A phenylalanine sits on a surface loop of acylphosphatase from Methylococcales, offering its ring to whatever docks there. This enzyme is our target, and our binder is a helical miniprotein of 94 residues.

Target sequence: MKQHLKIYISGHVQGVFFRVSTQKKANRFGITGWVRNCADGRVEIDASGEQTDMEEFINWCHQGPNSAQVSHVSTQPLPDAIASRHFKIH

Starting binder: SEELEEIVRRYRRILIALDDAAADAYENGDIERLREVLERLKEVHEEVLEKLDEFESSALALLDKQYEGMIEFVNEVLDELEEEEEEEDEEEDD

Co-folded model of the target and the binder:
Amino acid sequence: MKQHLKIYISGHVQGVFFRVSTQKKANRFGITGWVRNCADGRVEIDASGEQTDMEEFINWCHQGPNSAQVSHVSTQPLPDAIASRHFKIH
Amino acid sequence: SEELEEIVRRYRRILIALDDAAADAYENGDIERLREVLERLKEVHEEVLEKLDEFESSALALLDKQYEGMIEFVNEVLDELEEEEEEEDEEEDD
Repeated sequence: MKQHLKIYISGHVQGVFFRVSTQKKANRFGITGWVRNCADGRVEIDASGEQTDMEEFINWCHQGPNSAQVSHVSTQPLPDAIASRHFKIH
Repeated sequence: SEELEEIVRRYRRILIALDDAAADAYENGDIERLREVLERLKEVHEEVLEKLDEFESSALALLDKQYEGMIEFVNEVLDELEEEEEEEDEEEDD
């Protein structure tokens, strides 16, 4: 079952290579979409993929790269995904 | 103190900018640009360490760890990309 989620990651999560690490993980799990740094200090992810792969991807988001200190991960479902072939860094 | 807060904000802004530059260079496979980012990270990290000696600050201590981690990550992706370049250069020419 395909899912399309908006994910927000809070904590000390910018300046820690989070976006590159996210892209590498997303590619490993076949997740498409994008990741960006928000002005409010959070990391925002638009993620599409199979349910089981998405569960593993979200589990990783709770940890992030070693330098990150993730305090909260929120997810919210989005309407049907627009087909994307890649995971991009914005 | 207001001085310490300005110092922390400056180094955090620099770190975020270098993270952004590294991400862009990595996506483009731009080894030269990544090396430039690495050298700048090392330079600024030394400045953070000097400020940490001058100011006993948990915010500077966190920045120290973040710069250290970024340097480690950039070294890792440089090794990855340089290994790929070596494989391309292994073609024999007379």

That phenylalanine is target F17. It follows Q14, G15 and V16 in the loop and leads into a helix bearing R19, V20, Q23 and K24. The binder faces this site with its first and third helices. Every structure and every change in binding here comes from computation, not from measurement. Each mutant is compared with the parent sequence, meaning the best binder so far.

Binder M70, in the third helix, lies against target G15, V16 and F17. Would M70→W hurt how the binder sticks?

Result: Yes, it is predicted to hurt badly. No reliable bound structure emerges. A rigid double ring probably cannot fit where flexible methionine follows the loop.

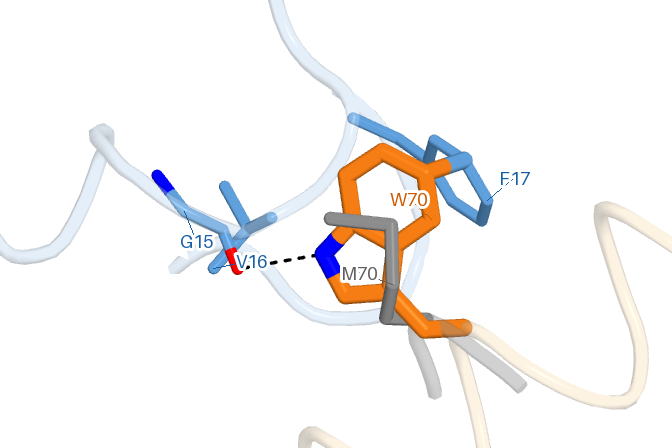
Binder M70→W beside target G15, V16 and F17, with the old side chain gray, the new one orange and the target's residues blue. Here and below, any dashes link polar atoms that lie close in one sampled model; the text follows the consensus of the predictions, so the two can differ.

Binder L15, in the first helix, touches target G15, while V48, in the second, has no lasting target contact. Does the mutant with L15→M and V48→A bind more tightly or more loosely?

Result: Neither; it is expected to bind about as well, and the parent stays. Binder M15 still touches target G15, and A48 makes no lasting contact. Methionine may simply do leucine's job, though the two replacements could offset each other.

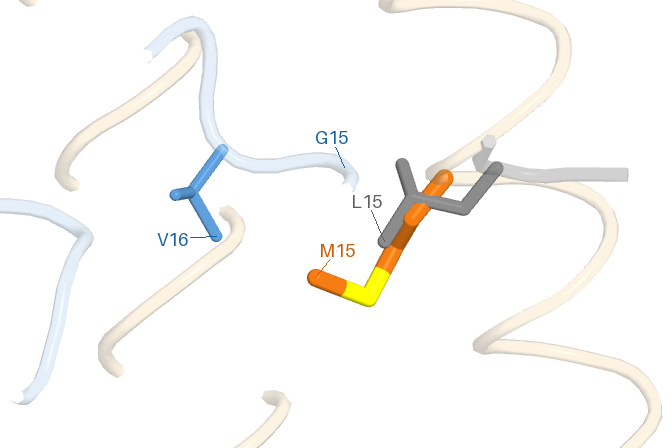
Binder L15→M beside target G15 and V16.

Binder Y26, in the first helix, rests on target V20. Is the effect of Y26→E on affinity positive, negative or null?

Result: Strongly negative, in the prediction, with no dependable docking. A charged carboxylate is presumably a poor substitute for a ring covering nonpolar valine.

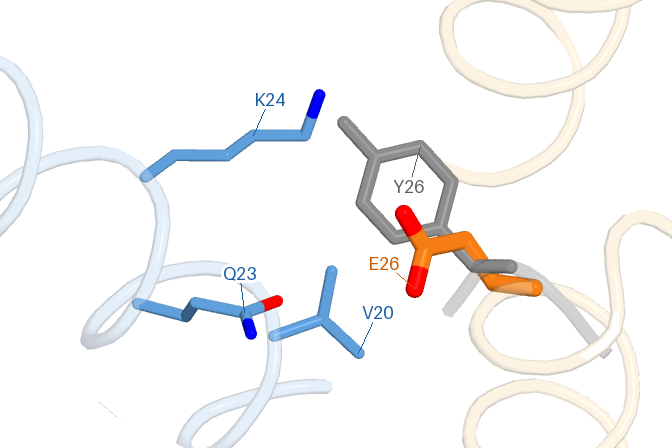
Binder Y26→E beside target V20, Q23 and K24.

Binder E27, in the first helix, hydrogen-bonds to target Q23 and to the backbone of I89, which it also leans on. Binder L62, in the third, touches target H12. Do E27→N and L62→F together enhance binding?

Result: No, they reduce predicted binding. Binder N27 keeps the bond to target Q23 but loses I89, while F62 touches target H12 and Q69. Asparagine's shorter reach may be the cost, but we cannot separate the two replacements.

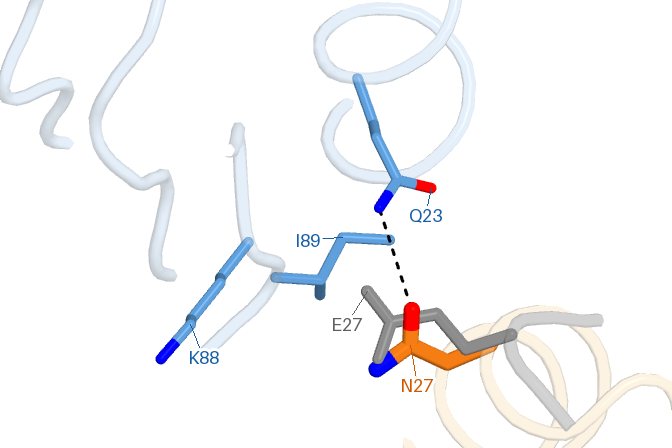
Binder E27→N beside target Q23, K88 and I89.

Return to binder Y26, on target V20. Tell me whether Y26→F, which removes only a hydroxyl, compromises binding.

Result: Yes, modelled binding is compromised. The ring still covers target V20 and also meets Q23, while binder E27 stops leaning on target I89. The hydroxyl may suit this polar border, although no hydrogen bond appears to explain its value.

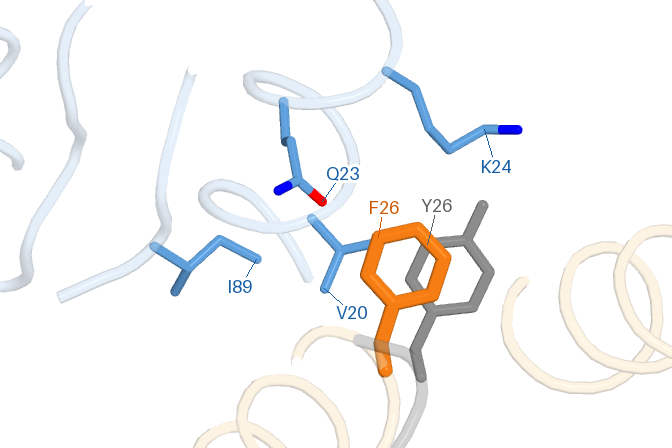
Binder Y26→F beside target V20, Q23, K24 and I89.

Binder D19, in the first helix, touches target G15, hydrogen-bonds to its backbone and forms a salt bridge with target R19. Is D19→E tolerated without loss of affinity?

Result: No, much of the predicted affinity is lost. The salt bridge survives, but the backbone bond moves to target F17, and the binder loses contact with target I89 and H12. The extra carbon likely shifts the whole binder, so charge alone seems insufficient.

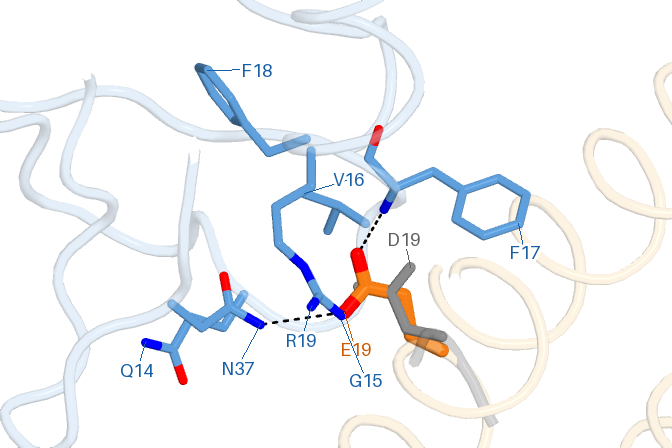
Binder D19→E beside the target stretch from Q14 to R19, and N37.

One turn along, binder A23 touches target I89. Would A23→K hurt binding?

Result: Yes, the predicted damage is severe, and no convincing complex forms. Lysine is probably too long for this space, and it brings a positive charge near target R19.

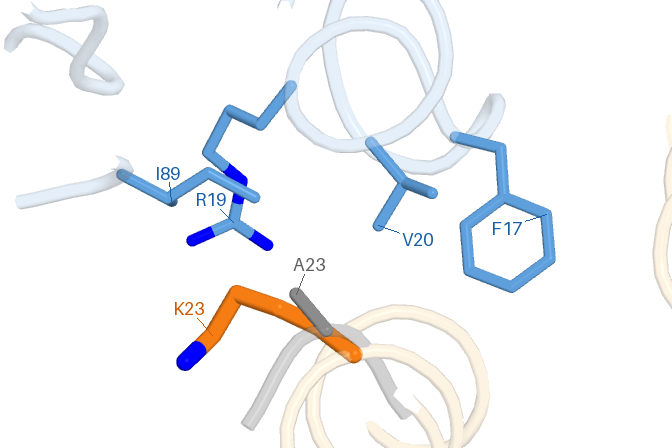
Binder A23→K beside target F17, R19, V20 and I89.

Binder E80, in the third helix, forms a salt bridge with target K24, and binder Y26 covers target V20. With Y26→D and E80→Y, is binding tighter or looser?

Result: Far looser, by the prediction, with no trustworthy arrangement of the chains. The mutant gives up both a ring and a charge pair, and either loss could be responsible.

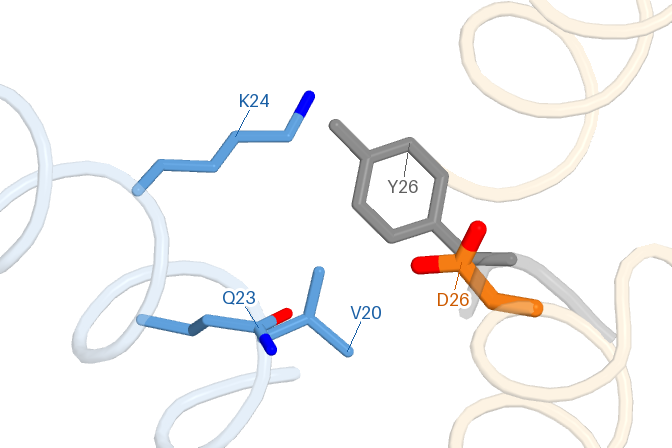
Binder Y26→D beside target V20, Q23 and K24.

Binder L15 meets target G15, and binder Y26 meets target V20. Is the joint effect of L15→Y and Y26→W positive, negative or null?

Result: Negative, and heavily so in the model, which cannot place the binder reliably. Both side chains grow, so crowding is plausible, though we cannot say at which position.

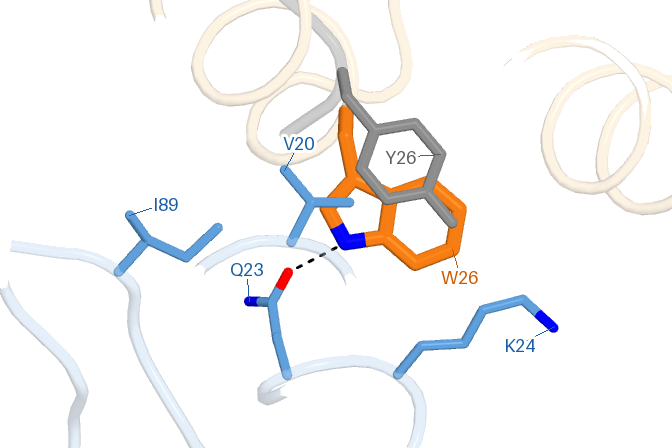
Binder Y26→W beside target V20, Q23, K24 and I89.

Now take binder E80 alone, with its salt bridge to target K24. Does E80→Y enhance binding?

Result: No, it sharply reduces computed binding. Binder Y80 finds no steady partner, and binder V77 leaves target F17. The charge pair appears important, and this replacement by itself could account for a large loss in the earlier mutant that contained it.

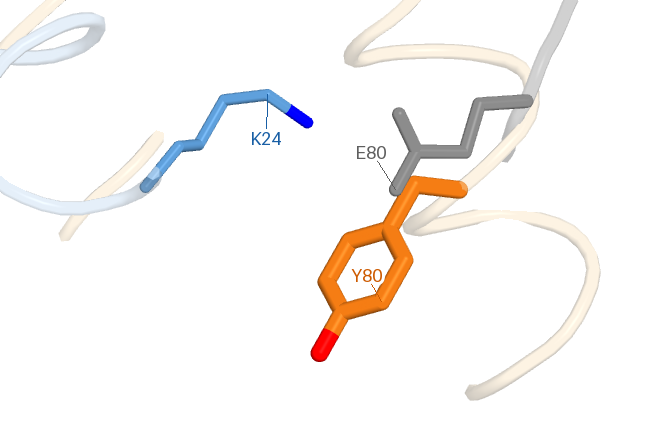
Binder E80→Y beside target K24.

Binder L15 offers target G15 only a nonpolar surface. Tell me whether L15→Q compromises binding.

Result: It doesn't; it strengthens predicted binding, and this mutant becomes the parent sequence. Binder Q15 still touches target G15 and adds a hydrogen bond to its backbone, while binder Y26 gains target Q23 and K24. Glycine leaves its backbone accessible, which likely rewards a polar amide.

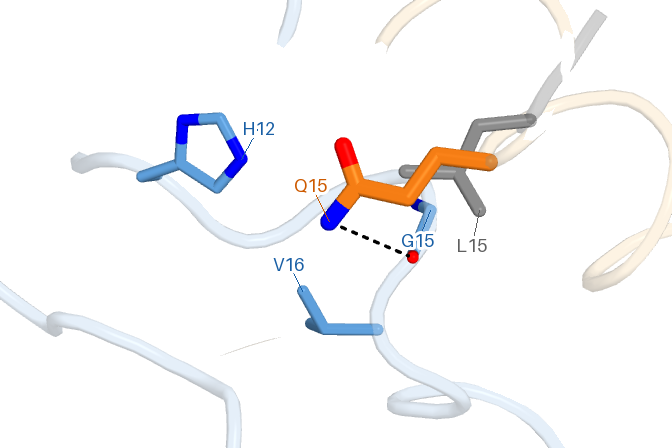
Binder L15→Q beside target H12, G15 and V16.

In this parent, binder L62 only grazes target Q69. Is L62→M tolerated without loss of affinity?

Result: No, affinity is expected to fall. Binder M62 touches target H12, but binder Y26 loses target Q23, and the backbone of binder M70 loses a hydrogen bond to target S67. A small shift in docking may be responsible; the local contact does not explain the loss.

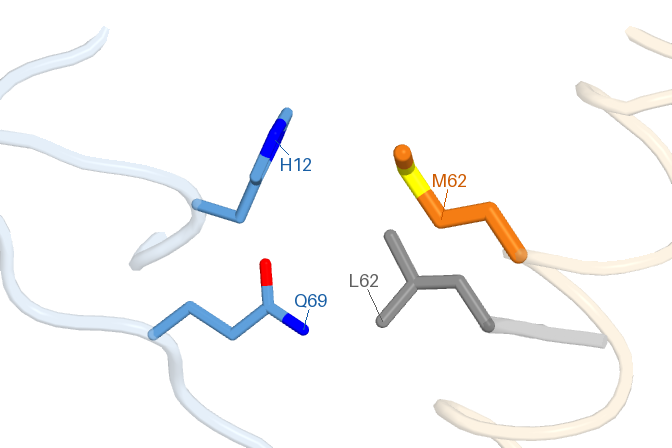
Binder L62→M beside target H12 and Q69.

Binder D19 now hydrogen-bonds to the backbone of target G15 and F17, touches both, and pairs with target R19. Would D19→Y hurt?

Result: Yes, it is predicted to hurt greatly, leaving no credible complex. Tyrosine removes the charge and adds bulk. Since glutamate also fared badly, the loop seems to need a carboxylate at aspartate's short reach.

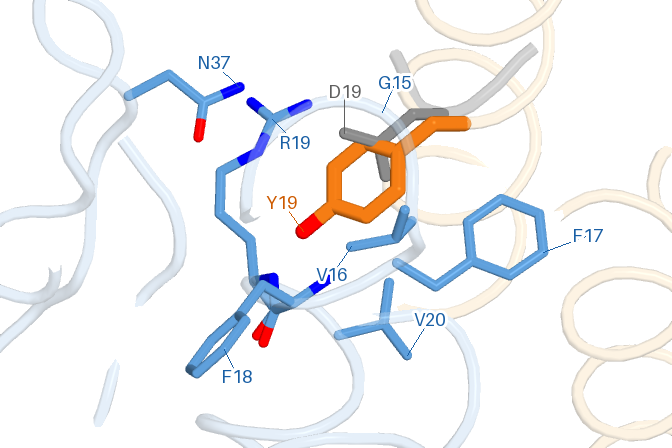
Binder D19→Y, laid onto the earlier design's pose, beside the target stretch from G15 to V20, and N37.

Consider binder A23 again, against target I89. Would you say that A23→Q makes binding tighter or looser?

Result: Looser, according to the model. The new glutamine still touches target I89, but binder E27 loses its bond to that residue's backbone, and binder I16 and Y26 lose target Q14 and Q23, respectively. As with lysine, a long polar side chain may push its neighbors away.

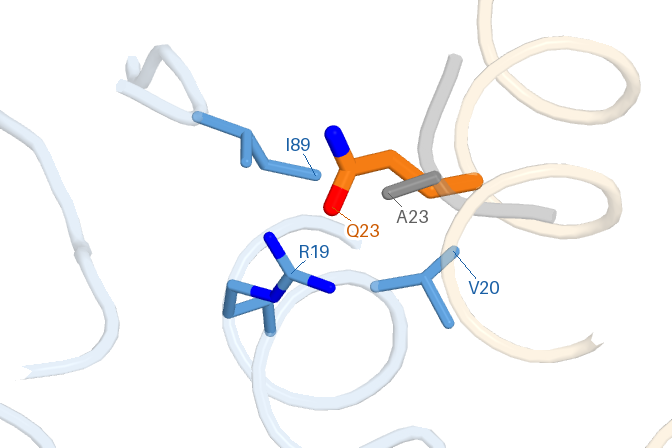
Binder A23→Q beside target R19, V20 and I89.

Stay with binder A23, whose methyl group meets target I89. Is the effect of A23→V positive, negative or null?

Result: Positive, in the prediction, and V23 joins Q15 in the parent sequence. Valine touches target R19 and V20 as well as I89. Compact and nonpolar, it probably fills a hollow that longer, polar side chains fit poorly. The gain comes despite lost hydrogen bonds from binder D19 to the target F17 backbone and from binder E27 to target Q23.

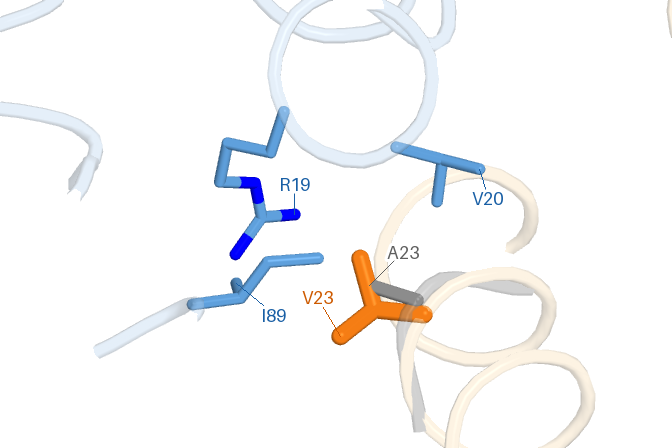
Binder A23→V beside target R19, V20 and I89.

Binder Q15 lies against target G15 in this parent. Does Q15→M enhance binding?

Result: No, it reduces expected binding. Methionine keeps that contact, but binder I16 loses target Q14, and binder M70 loses target G15. This fits a preference for an amide beside the loop backbone, although glutamine's hydrogen bond is not evident in every model.

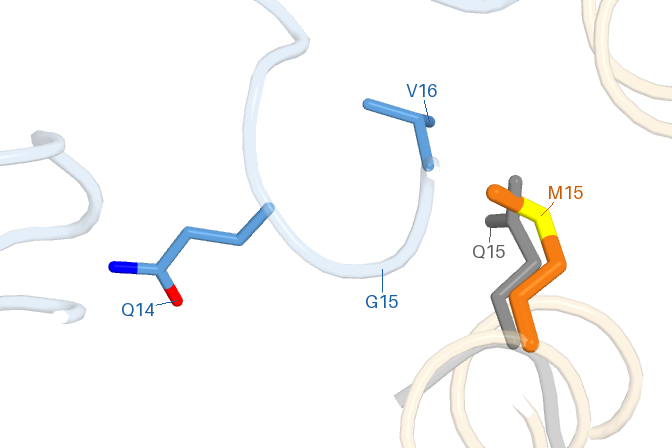
Binder Q15→M beside target Q14, G15 and V16.

Binder M70 still spans target G15, V16 and F17. Tell me whether M70→D compromises binding.

Result: Yes, predicted binding is severely compromised. Binder D70 hydrogen-bonds to target S67 and keeps F17, but gives up G15 and V16, while binder L62 and Q66 also lose their contacts. New hydrogen bonds apparently cannot repay the lost nonpolar cover. Taken with tryptophan, this suggests that both shape and oiliness matter here.

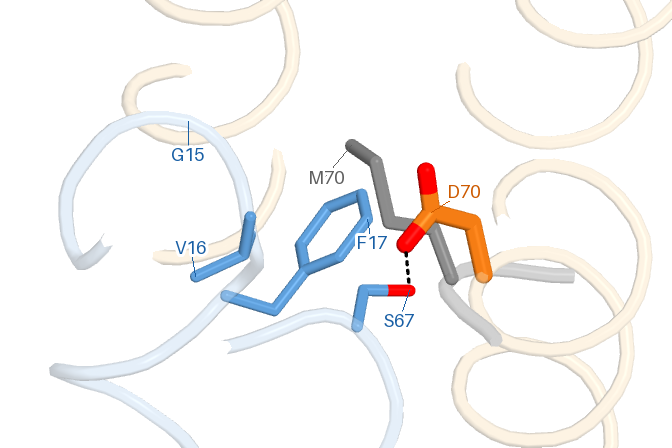
Binder M70→D beside target G15, V16, F17 and S67.

Binder I16, in the first helix, touches target Q14, and binder Q66, in the third, touches target V16. Are I16→D and Q66→M together tolerated without loss of affinity?

Result: Yes, and predicted affinity even improves, so both are carried forward. Binder D16 only brushes target Q14 and G15, M66 rests on target V16, and binder E72 gains a hydrogen bond to target N66. Methionine may suit valine better than glutamine does, but neither replacement is tested alone, so the credit is shared.

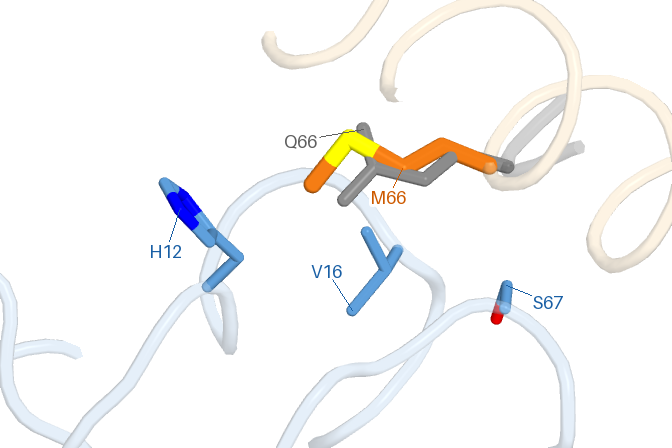
Binder Q66→M beside target H12, V16 and S67.

This mutant is the best overall. It carries L15→Q, I16→D, A23→V and Q66→M, has a confidently modelled interface, and is predicted to bind far better than the starting binder.

Final binder: SEELEEIVRRYRRIQDALDDAAVDAYENGDIERLREVLERLKEVHEEVLEKLDEFESSALALLDKMYEGMIEFVNEVLDELEEEEEEEDEEEDD

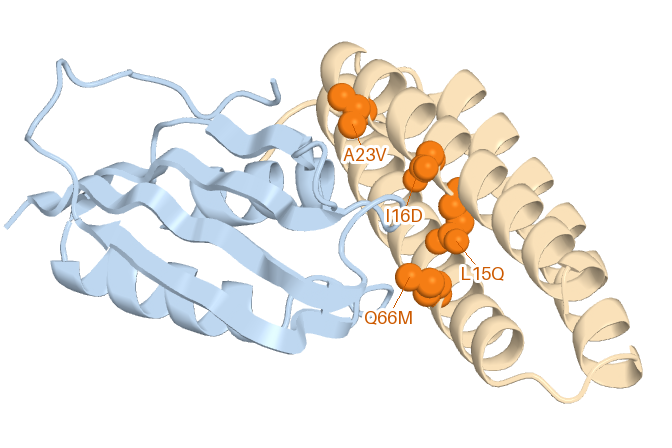
The whole final complex, with the target pale blue, the binder pale orange and the side chains that differ from the start as orange spheres.

So what does this target want? The predictions favor a nonpolar cradle around target F17, supplied by binder A22, L41, M70, F73 and V74, of which only M70 is tested by replacement. Binder M66 extends that cover over target V16, though its benefit is seen only together with D16. Along the loop backbone, they favor precisely placed polar groups: glutamine at binder position 15, and aspartate at 19, which also pairs with target R19. Against the target helix, they favor compact valine at binder position 23, tyrosine at 26 over target V20, and glutamate at 80 opposite target K24. Leucine remains the preferred residue at binder position 62.

The predictions argue against lengthening binder D19, placing long polar side chains at 23, swapping the ring at 26 for an acid, putting bulk or charge at 70, and giving up the salt bridge at 80.